# A nanobody against a TusA family sulfurtransferase

The target is a sulfurtransferase of the TusA family from Pseudomonadota, a family of small sulfur-carrying proteins. The site is a mostly helical surface on which nonpolar side chains lie among lysines and aspartates.

Target sequence: MHILDLSGMMCPIPVLKTKKFLAPLISGEKVTIITTDPDSLQDLKDFCHKTGNYLESQTRSSDKIITIIVRR

Starting nanobody: QVQLQESGGGLVQAGGSLRLSCAASGSIVIFDAMGWYRQAPGKQRELVAHSFVDGFTKYADSVKGRFTISRDNAKNTVYLQMNSLKPEDTAVYYCNAINLPSEDHTDYYWGQGTQVTVSS

The predicted pose of the binder on its target:
């Protein structure tokens, strides 16, 4: 299980850092991504849709958005 | 040393089209993202579009279906094709480039802006 904490980062940084973090991973590895930018919820959803990475879940907890992505 | 130079702005009637260009000089590195922001008088600067090095793009909802961003990595140039322009699109348009040289550092580059004015 990998955790990528991107709290405090604003668009487009969460998507850019998520993309770079996922690149060396092998298929099936999971990453839990923590963001605080409200735009990041839809941005990470769109990223997964366009790249083929599997969006396992997104939940909002307090001021944070928790996104779990499975490397394609 | 990196310099971003916008071009293609101007005055156009509503319903018309413009094509903005932004060329980067002083860099031999392909940027992780290039994009466009705009700022209208009395408003905050807002995202218009980003193009990532791998071809992933993002658009503001207000321009989806009307604007198209594209990149020419060989020229370190990003383009914004703006169709079906509305008076609400009147703003200074700024080119932006982003590079992530390490996990802890982000380089941001901005152009000086180009005025787009859409008359009714």
């Amino acid at each position: 299980m990998h955790i990528l904490d991107l709290s405090g980062m604003m668009c487009p940084i969460p998507v850019l850092k998520t993309k770079k973090f996922l690149a060396p991973l092998i298929s099936g590895e999971k990453v839990t991504i923590i963001t605080t930018d409200p735009d990041s919820l839809q941005d990470l959803k769109d990223f997964c849709h366009k790249t083929g990475n599997y969006l396992e879940s997104q939940t909002r907890s307090s001021d944070k958005i928790i996104t779990i992505i499975v490397r394609r | 040393q990196v310099q971003l130079q916008e071009s293609g702005g101007g005055l156009v009637q509503a319903g018309g089209s413009l094509r903005l260009s932004c060329a980067a000089s002083g860099s031999i590195v392909i940027f992780d993202a290039m994009g466009w922001y705009r700022q209208a008088p009395g408003k905050q600067r807002e995202l218009v579009a980003h193009s990532f090095v791998d071809g992933f793009t993002k658009y503001a909802d207000s321009v989806k279906g009307r604007f198209t961003i594209s990149r020419d990595n060989a020229k370190n140039t990003v383009y914004l094709q703006m169709n079906s322009l509305k008076p609400e699109d009147t703003a200074v348009y700024y080119c932006n480039a982003i590079n992530l040289p390490s996990e802890d550092h982000t380089d941001y580059y901005w152009g000086q802006g180009t005025q787009v004015t859409v008359s009714s």

All structures and binding effects described here are predicted by computation, not measured in a laboratory. Numbering is sequential along each chain and follows no antibody scheme. Each step makes replacements in the binder's parent sequence, the best design up to that point, and is judged against it.

## Thr106 to Val

In the binder's CDR3 loop, Thr106 only grazes target Ile13. With Val, predicted binding stays put. The valine packs against Ile13, but this small nonpolar contact seems to add little, and it is not retained.

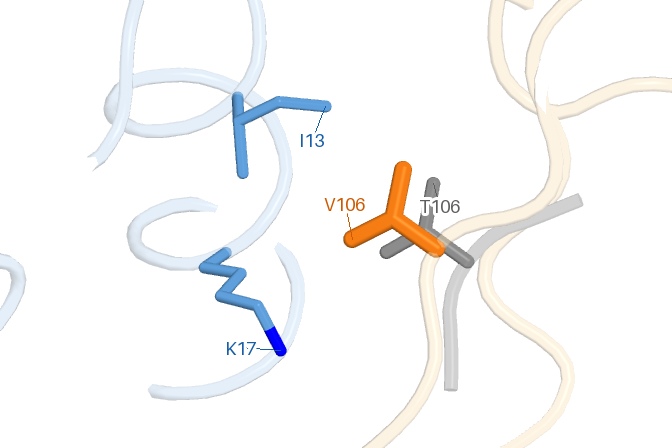
Thr106 to Val beside target Ile13 and Lys17, with the old side chain gray, the new one orange and target residues blue. In every panel, a dashed line is a polar contact in that particular model; the text follows the consensus of the predictions, so the two can differ.

## Leu100 to Trp

Leu100, also in CDR3, rests on target Leu16, Lys17 and Lys20, with a backbone hydrogen bond to Lys20. The Trp variant is predicted to bind more loosely. No reliable bound structure emerges, perhaps because the indole is too bulky for this space. Leu100 stays.

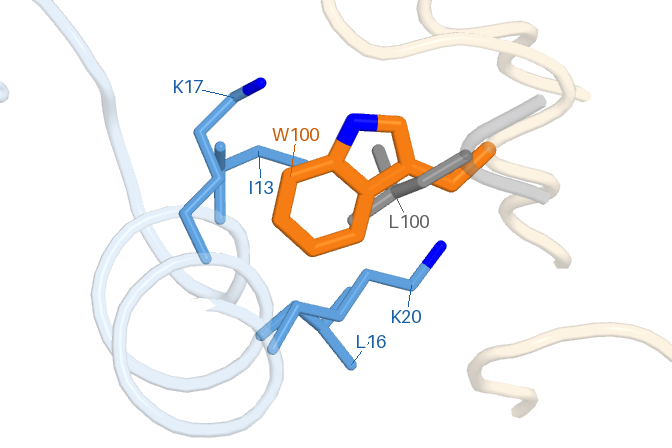
Leu100 to Trp with target Ile13, Leu16, Lys17 and Lys20.

## Glu103 to Tyr

Glu103 of CDR3 makes a backbone hydrogen bond to target Lys17. Carrying Tyr, the binder is expected to bind as before. The bond survives and the ring reaches target Leu4, Lys20 and Phe21, yet the added packing brings no evident gain. The parent is unchanged.

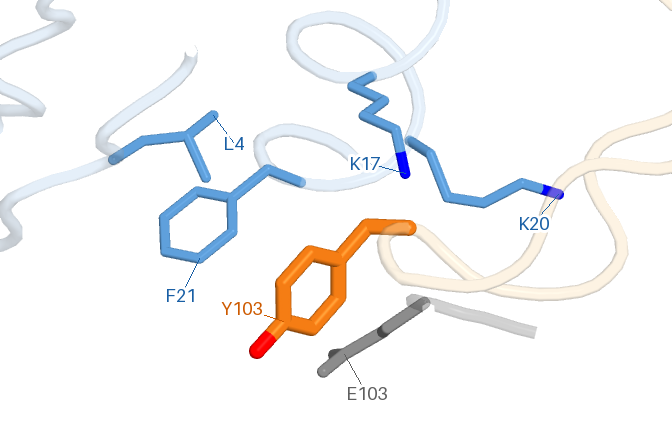
Glu103 to Tyr with target Leu4, Lys17, Lys20 and Phe21.

## Phe56 to Tyr and Thr57 to Val

In CDR2, Phe56 lies against target Val15, Asp46 and Lys50, while Thr57 just brushes Lys50. The variant is modelled as equivalent to the parent. Tyr56 keeps the same partners and Val57 has no lasting contact, so the interface is little altered. Neither is kept.

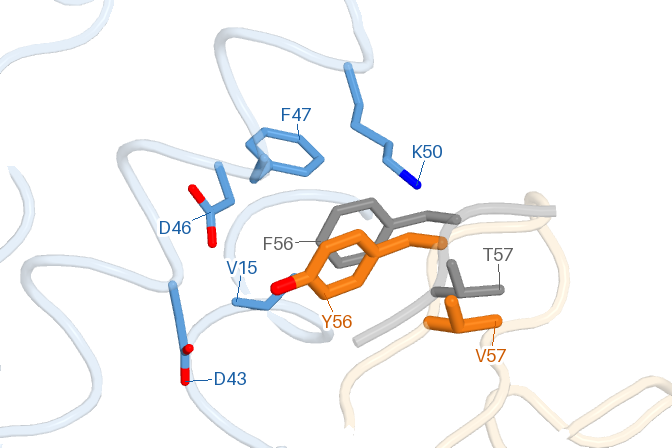
Phe56 to Tyr and Thr57 to Val with target Val15, Asp43, Asp46, Phe47 and Lys50.

## Ala33 to Trp and Glu103 to Tyr

Ala33 of CDR1 touches target Leu16, and Glu103 has its backbone bond to target Lys17. Replacing both enhances predicted binding, and the variant becomes the parent sequence.

Trp33 covers target Pro12 as well as Leu16, while Tyr103 keeps the backbone bond and packs on target Leu4, Lys17 and Phe21. Burying this nonpolar surface apparently outweighs losses elsewhere, including the salt bridge from binder Asp32 to target Lys20. Tyr103 alone was neutral, so the rings may depend on each other.

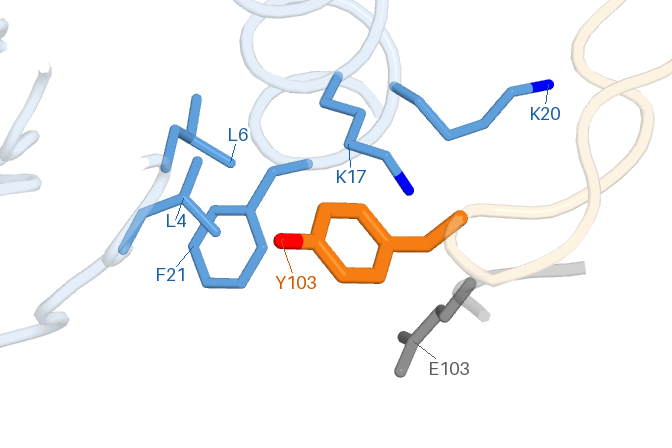
Glu103 to Tyr with target Leu4, Leu6, Lys17, Lys20 and Phe21.

## Trp33 to Phe

Trp33 spans target Pro12 and Leu16. With Phe, computed binding holds level. The smaller ring meets the same residues, suggesting that the indole is not essential. The parent keeps Trp33.

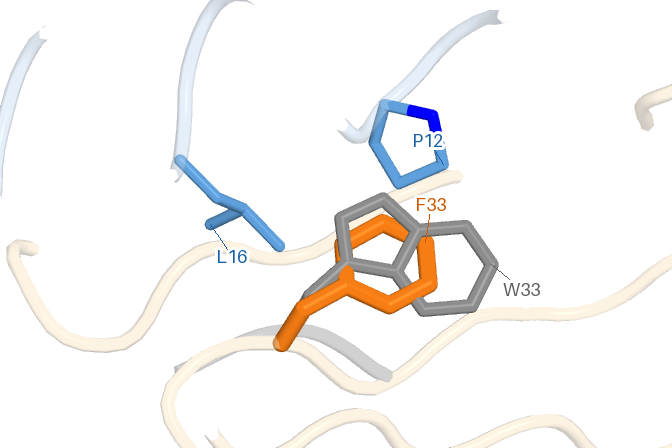
Trp33 to Phe with target Pro12 and Leu16.

## Tyr103 to Asp

Tyr103 lies on target Leu4, Lys17 and Phe21. The Asp variant is predicted to bind less tightly and is dropped. Only the backbone bond to Lys17 remains. Despite the nearby lysines, the short carboxylate forms no salt bridge to offset the lost packing.

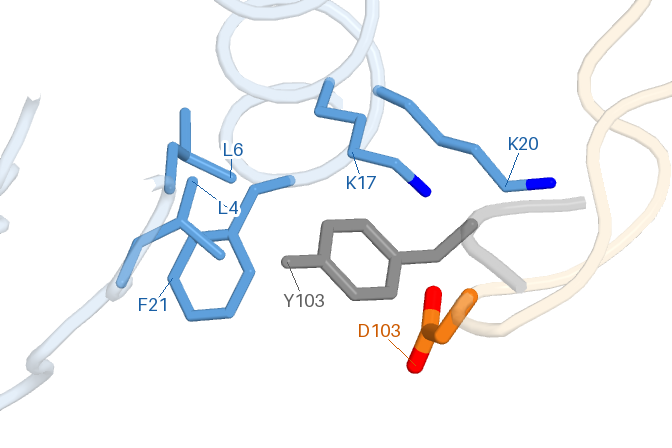
Tyr103 to Asp with target Leu4, Leu6, Lys17, Lys20 and Phe21.

## Tyr103 to Glu

This step exchanges the same ring for the original glutamate, leaving Trp33 in place. The binder is now expected to bind less readily. Again only the backbone bond survives, and binder Phe52 and Phe56 lose contact with target Pro12 and Asp46, respectively. Tyr103 therefore appears to contribute once Trp33 is present, and it stays.

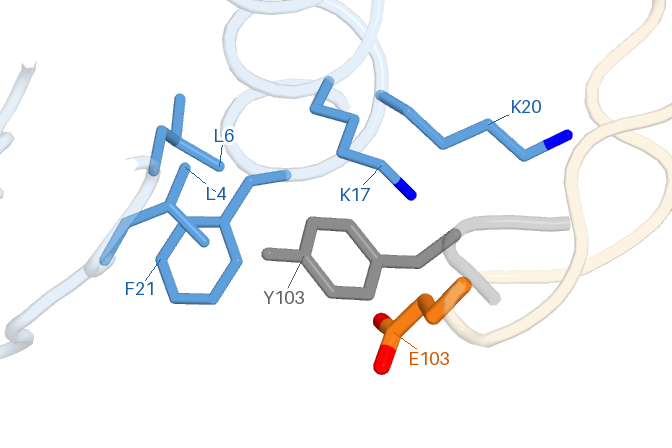
Tyr103 to Glu with target Leu4, Leu6, Lys17, Lys20 and Phe21.

## Asp104 to Trp

Asp104 of CDR3 makes only glancing contact with target Lys17. The Trp variant behaves like the parent in the prediction. Its ring finds no steady partner, probably because the position is peripheral, and it is not adopted.

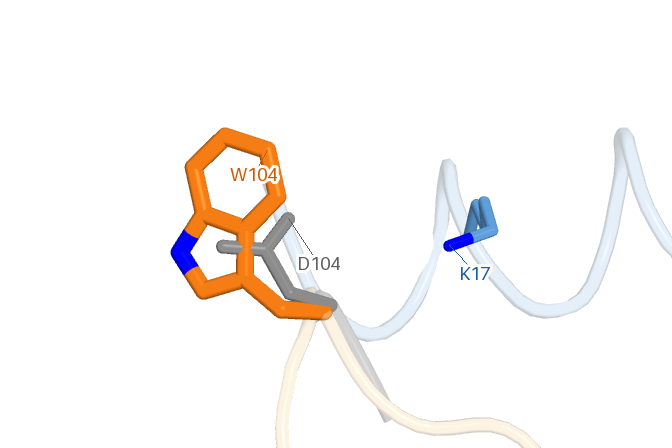
Asp104 to Trp beside target Lys17.

## Phe52 to Gly, Ile98 to Leu and Tyr108 to Trp

Phe52 of CDR2 covers target Pro12, Val15 and Leu16. In CDR3, Ile98 meets target Pro12 and Leu16, and Tyr108 meets Ile13. Predicted binding is severely impaired, and the variant is discarded. It has no dependable docked arrangement. Removing the Phe52 ring could leave a central cavity, though the other replacements may share responsibility.

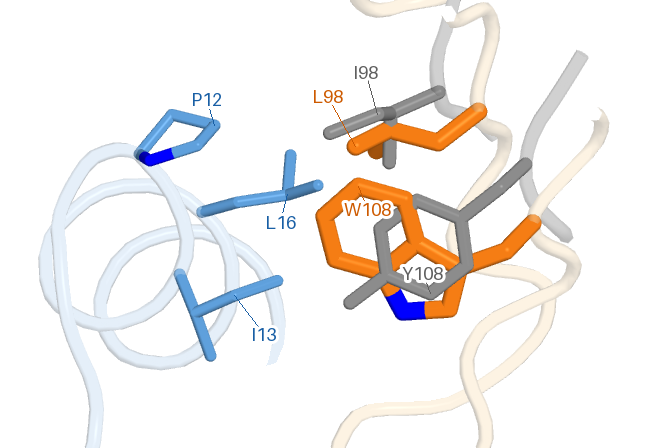
Ile98 to Leu and Tyr108 to Trp with target Pro12, Ile13 and Leu16.

## Asp54 to Glu

Asp54 of CDR2 forms a salt bridge with target Lys19. With Glu, predicted binding rises sharply, and this becomes the parent sequence.

Glu54 keeps the bridge and also packs on target Lys19, Phe47 and Thr51. Binder Asp32 gains its own bridge to Lys19 and binder Phe56 reaches Phe47, while binder Tyr108 loosens from target Ile13. The extra methylene probably lets the charges pair in a geometry that allows closer packing around them.

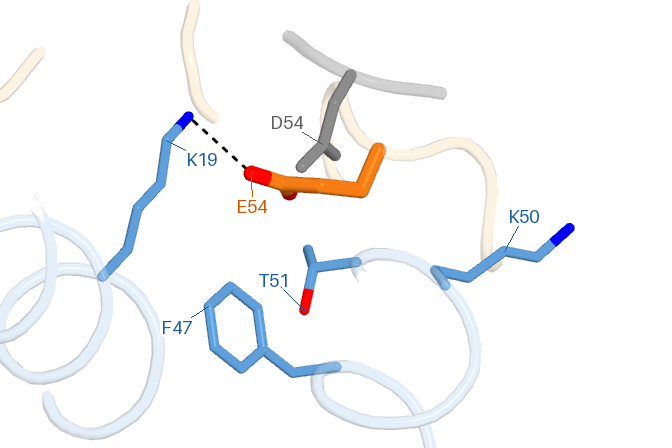
Asp54 to Glu with target Lys19, Phe47, Lys50 and Thr51.

## Trp33 to Val, Phe56 to Tyr and Tyr103 to Ile

On the target, Trp33 touches Pro12 and Leu16; Phe56 touches Asp46, Phe47 and Lys50; and Tyr103 touches Leu4, Lys17, Lys20 and Phe21. The variant is predicted to bind more loosely and is set aside.

Val33 keeps the same partners. Tyr56 hydrogen-bonds to target Asp43 and Asp46 but leaves Phe47 and Lys50, Ile103 misses Leu4 and Lys20, and binder Lys58 loses a salt bridge to Asp46. The new hydrogen bonds seem not to repay these combined losses.

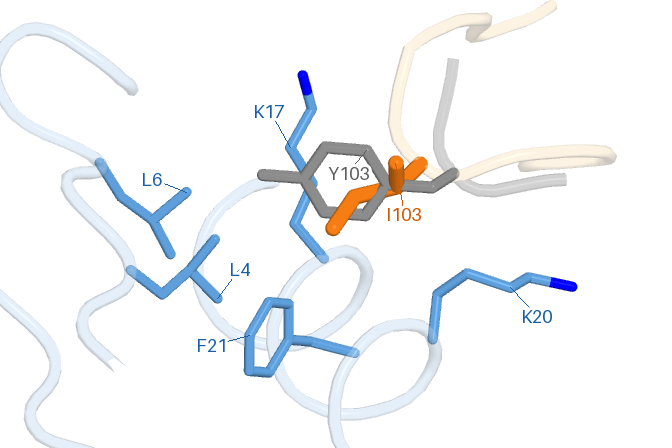
Tyr103 to Ile with target Leu4, Leu6, Lys17, Lys20 and Phe21.

## Pro101 to Gly and Tyr103 to Leu

Pro101 of CDR3 skims target Lys20, and Tyr103 stretches across to target Leu4. The binder is now expected to bind far less readily, so neither replacement is kept.

Gly101 still skims Lys20, and Leu103 holds Lys17, Lys20 and Phe21 but falls short of Leu4. Binder Leu100 loses its backbone bond to Lys20, and binder Lys58 its bridge to target Asp46. A more flexible loop and a shorter side chain are both plausible causes.

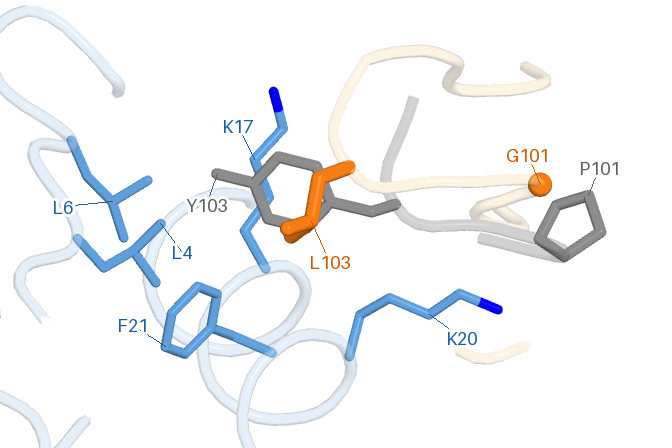
Tyr103 to Leu and Pro101 to Gly with target Leu4, Leu6, Lys17, Lys20 and Phe21.

## Asp32 to Ile, Trp33 to Phe and Pro101 to Glu

Asp32 of CDR1 touches target Leu16 and pairs with Lys19. Trp33 covers target Pro12 and Leu16, and Pro101 skims Lys20. The variant is modelled as a badly compromised binder and is dropped.

Ile32 keeps Leu16 but cannot form the salt bridge, Phe33 keeps its partners, and Glu101 scarcely engages Lys20. Binder Lys58 gains a bridge to target Asp39 and loses the one to Asp46. Since Phe33 was tolerated earlier, the lost charge or the lost proline is the likelier cause.

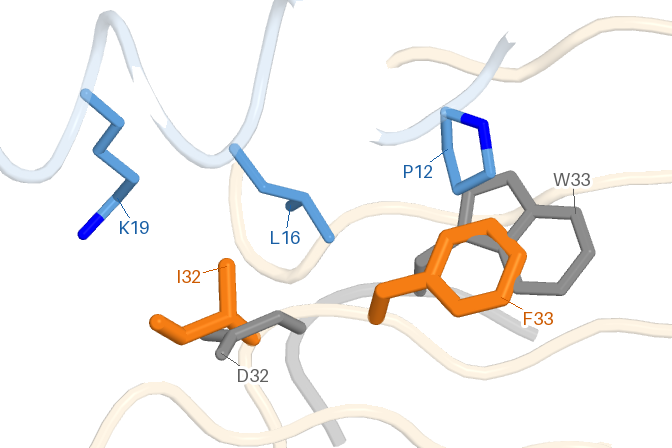
Trp33 to Phe and Asp32 to Ile with target Pro12, Leu16 and Lys19.

## Phe52 to Asp and Gly55 to Tyr

Phe52 sits on target Pro12, Val15 and Leu16, while Gly55 of CDR2 grazes target Lys50. A large fall in predicted binding follows, and the parent stands.

Asp52 gives up the packing and pairs with target Lys19, which loses its bridge to binder Asp32 and its packing with binder Glu54. Tyr55 makes a backbone hydrogen bond to Lys50. Uncovering the nonpolar patch is probably costly, although replacing glycine may also strain the loop.

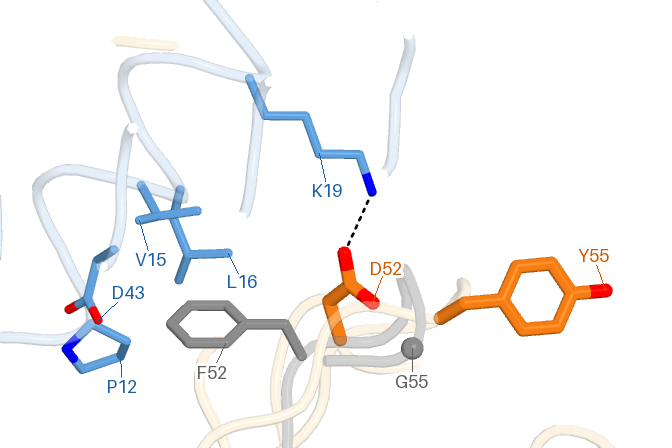
Phe52 to Asp and Gly55 to Tyr with target Pro12, Val15, Leu16, Lys19 and Asp43.

## Phe52 to Tyr, Thr106 to Val and Tyr108 to Lys

Phe52 occupies the same patch, while Thr106 and Tyr108 lie at the fringe of target Ile13. Predicted binding goes up, and all three replacements enter the parent sequence.

Tyr52 preserves the packing on target Pro12, Val15 and Leu16. Val106 only brushes target Ile13 and Lys17, Lys108 has no stable partner, and binder Glu54 slips off target Phe47. These contacts do not explain the gain, and no single replacement can be credited.

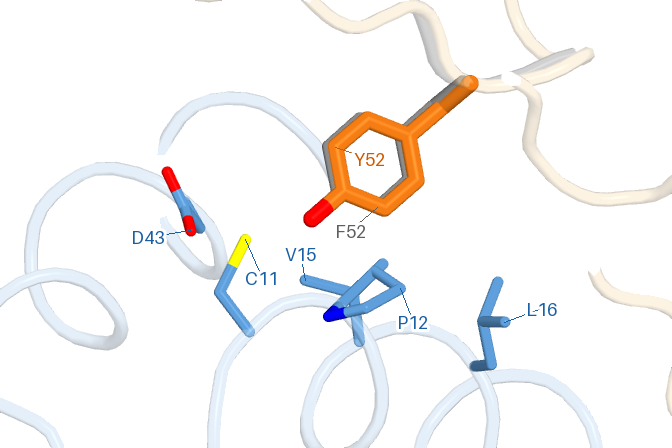
Phe52 to Tyr with target Cys11, Pro12, Val15, Leu16 and Asp43.

## Ser102 to Thr

Ser102 of CDR3 lightly touches target Lys20. The Thr variant is predicted to bind just like the parent and is not retained. Thr102 remains marginal. Binder Pro101 gains a backbone bond to Lys20 and binder Glu54 touches target Thr51, apparently to little effect.

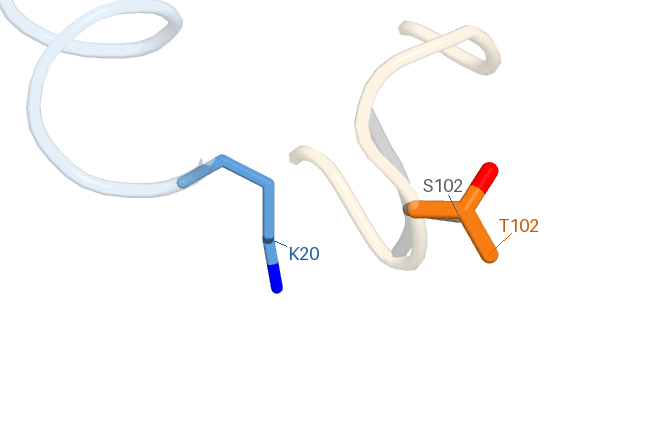
Ser102 to Thr beside target Lys20.

## Val53 to Ile and Ser102 to Thr

Val53 of CDR2 grazes target Lys19, as Ser102 does Lys20. With both replaced, the binder is expected to bind as before. Neither new side chain engages further, which may explain the result, although binder Glu54 regains target Phe47 and Thr51. The parent is unchanged.

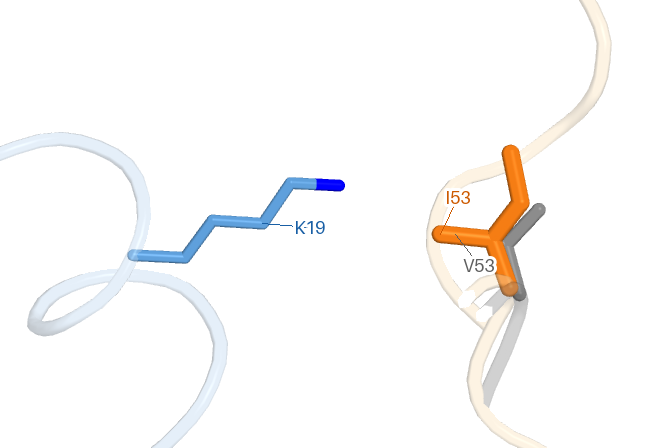
Val53 to Ile beside target Lys19.

## His50 to Asp, Lys58 to Glu and Tyr103 to Arg

In CDR2, His50 brushes target Cys11, and Lys58 forms salt bridges with target Asp43 and Asp46. Tyr103 packs on target Leu4, Lys17, Lys20 and Phe21. The variant is modelled as a far poorer binder and is discarded. No trustworthy complex is obtained. Repulsion is a likely reason, since Glu58 would face aspartates and Arg103 lysines, but the individual effects cannot be separated.

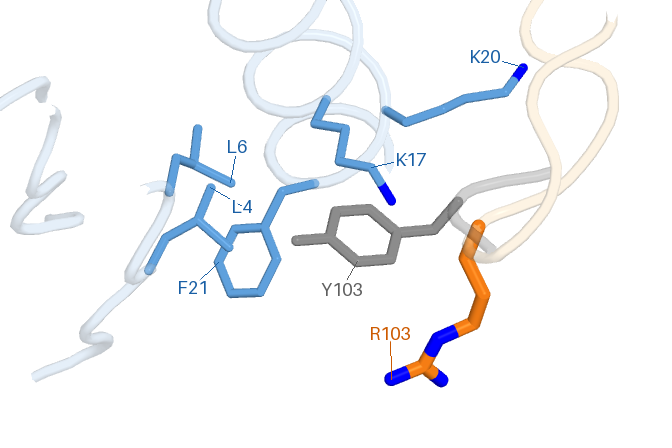
Tyr103 to Arg, with the variant laid onto the parent's pose, beside target Leu4, Leu6, Lys17, Lys20 and Phe21.

## The resulting design

The best design overall carries Ala33 to Trp, Phe52 to Tyr, Asp54 to Glu, Glu103 to Tyr, Thr106 to Val and Tyr108 to Lys. It is predicted to bind far better than the starting nanobody, and its interface is modelled with confidence.

Final sequence: QVQLQESGGGLVQAGGSLRLSCAASGSIVIFDWMGWYRQAPGKQRELVAHSYVEGFTKYADSVKGRFTISRDNAKNTVYLQMNSLKPEDTAVYYCNAINLPSYDHVDKYWGQGTQVTVSS

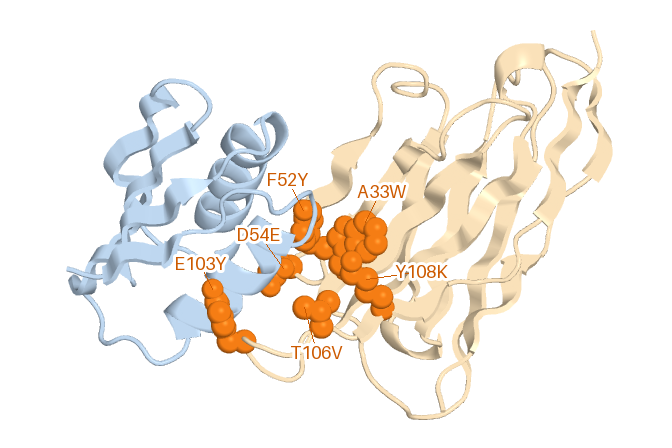
The whole final complex, with the target pale blue, the binder pale orange and side chains that differ from the start as orange spheres.

## What the target asks of a binder

The predictions favor nonpolar cover for target Pro12, Val15 and Leu16, supplied by aromatic rings at binder positions 33 and 52 together with Ile98 and Leu100. Alongside Trp33, they favor Tyr103, which reaches target Leu4 and Phe21. Binder Phe56 adds packing around target Phe47.

Around this core, they favor complementary charges: binder Asp32 and Glu54 facing target Lys19, and binder Lys58 facing target Asp43 and Asp46. Length matters as well as charge, since glutamate at 54 gives the largest predicted gain of any step.

The predictions disfavor Trp at binder position 100 and acids at 103. Less certainly, because these changes came in combinations, they argue against removing the ring at 52, the proline at 101 or the acid at 32, and against reversing the charge at 58. The replacements tried at peripheral positions 53, 57, 102 and 104 make little computed difference.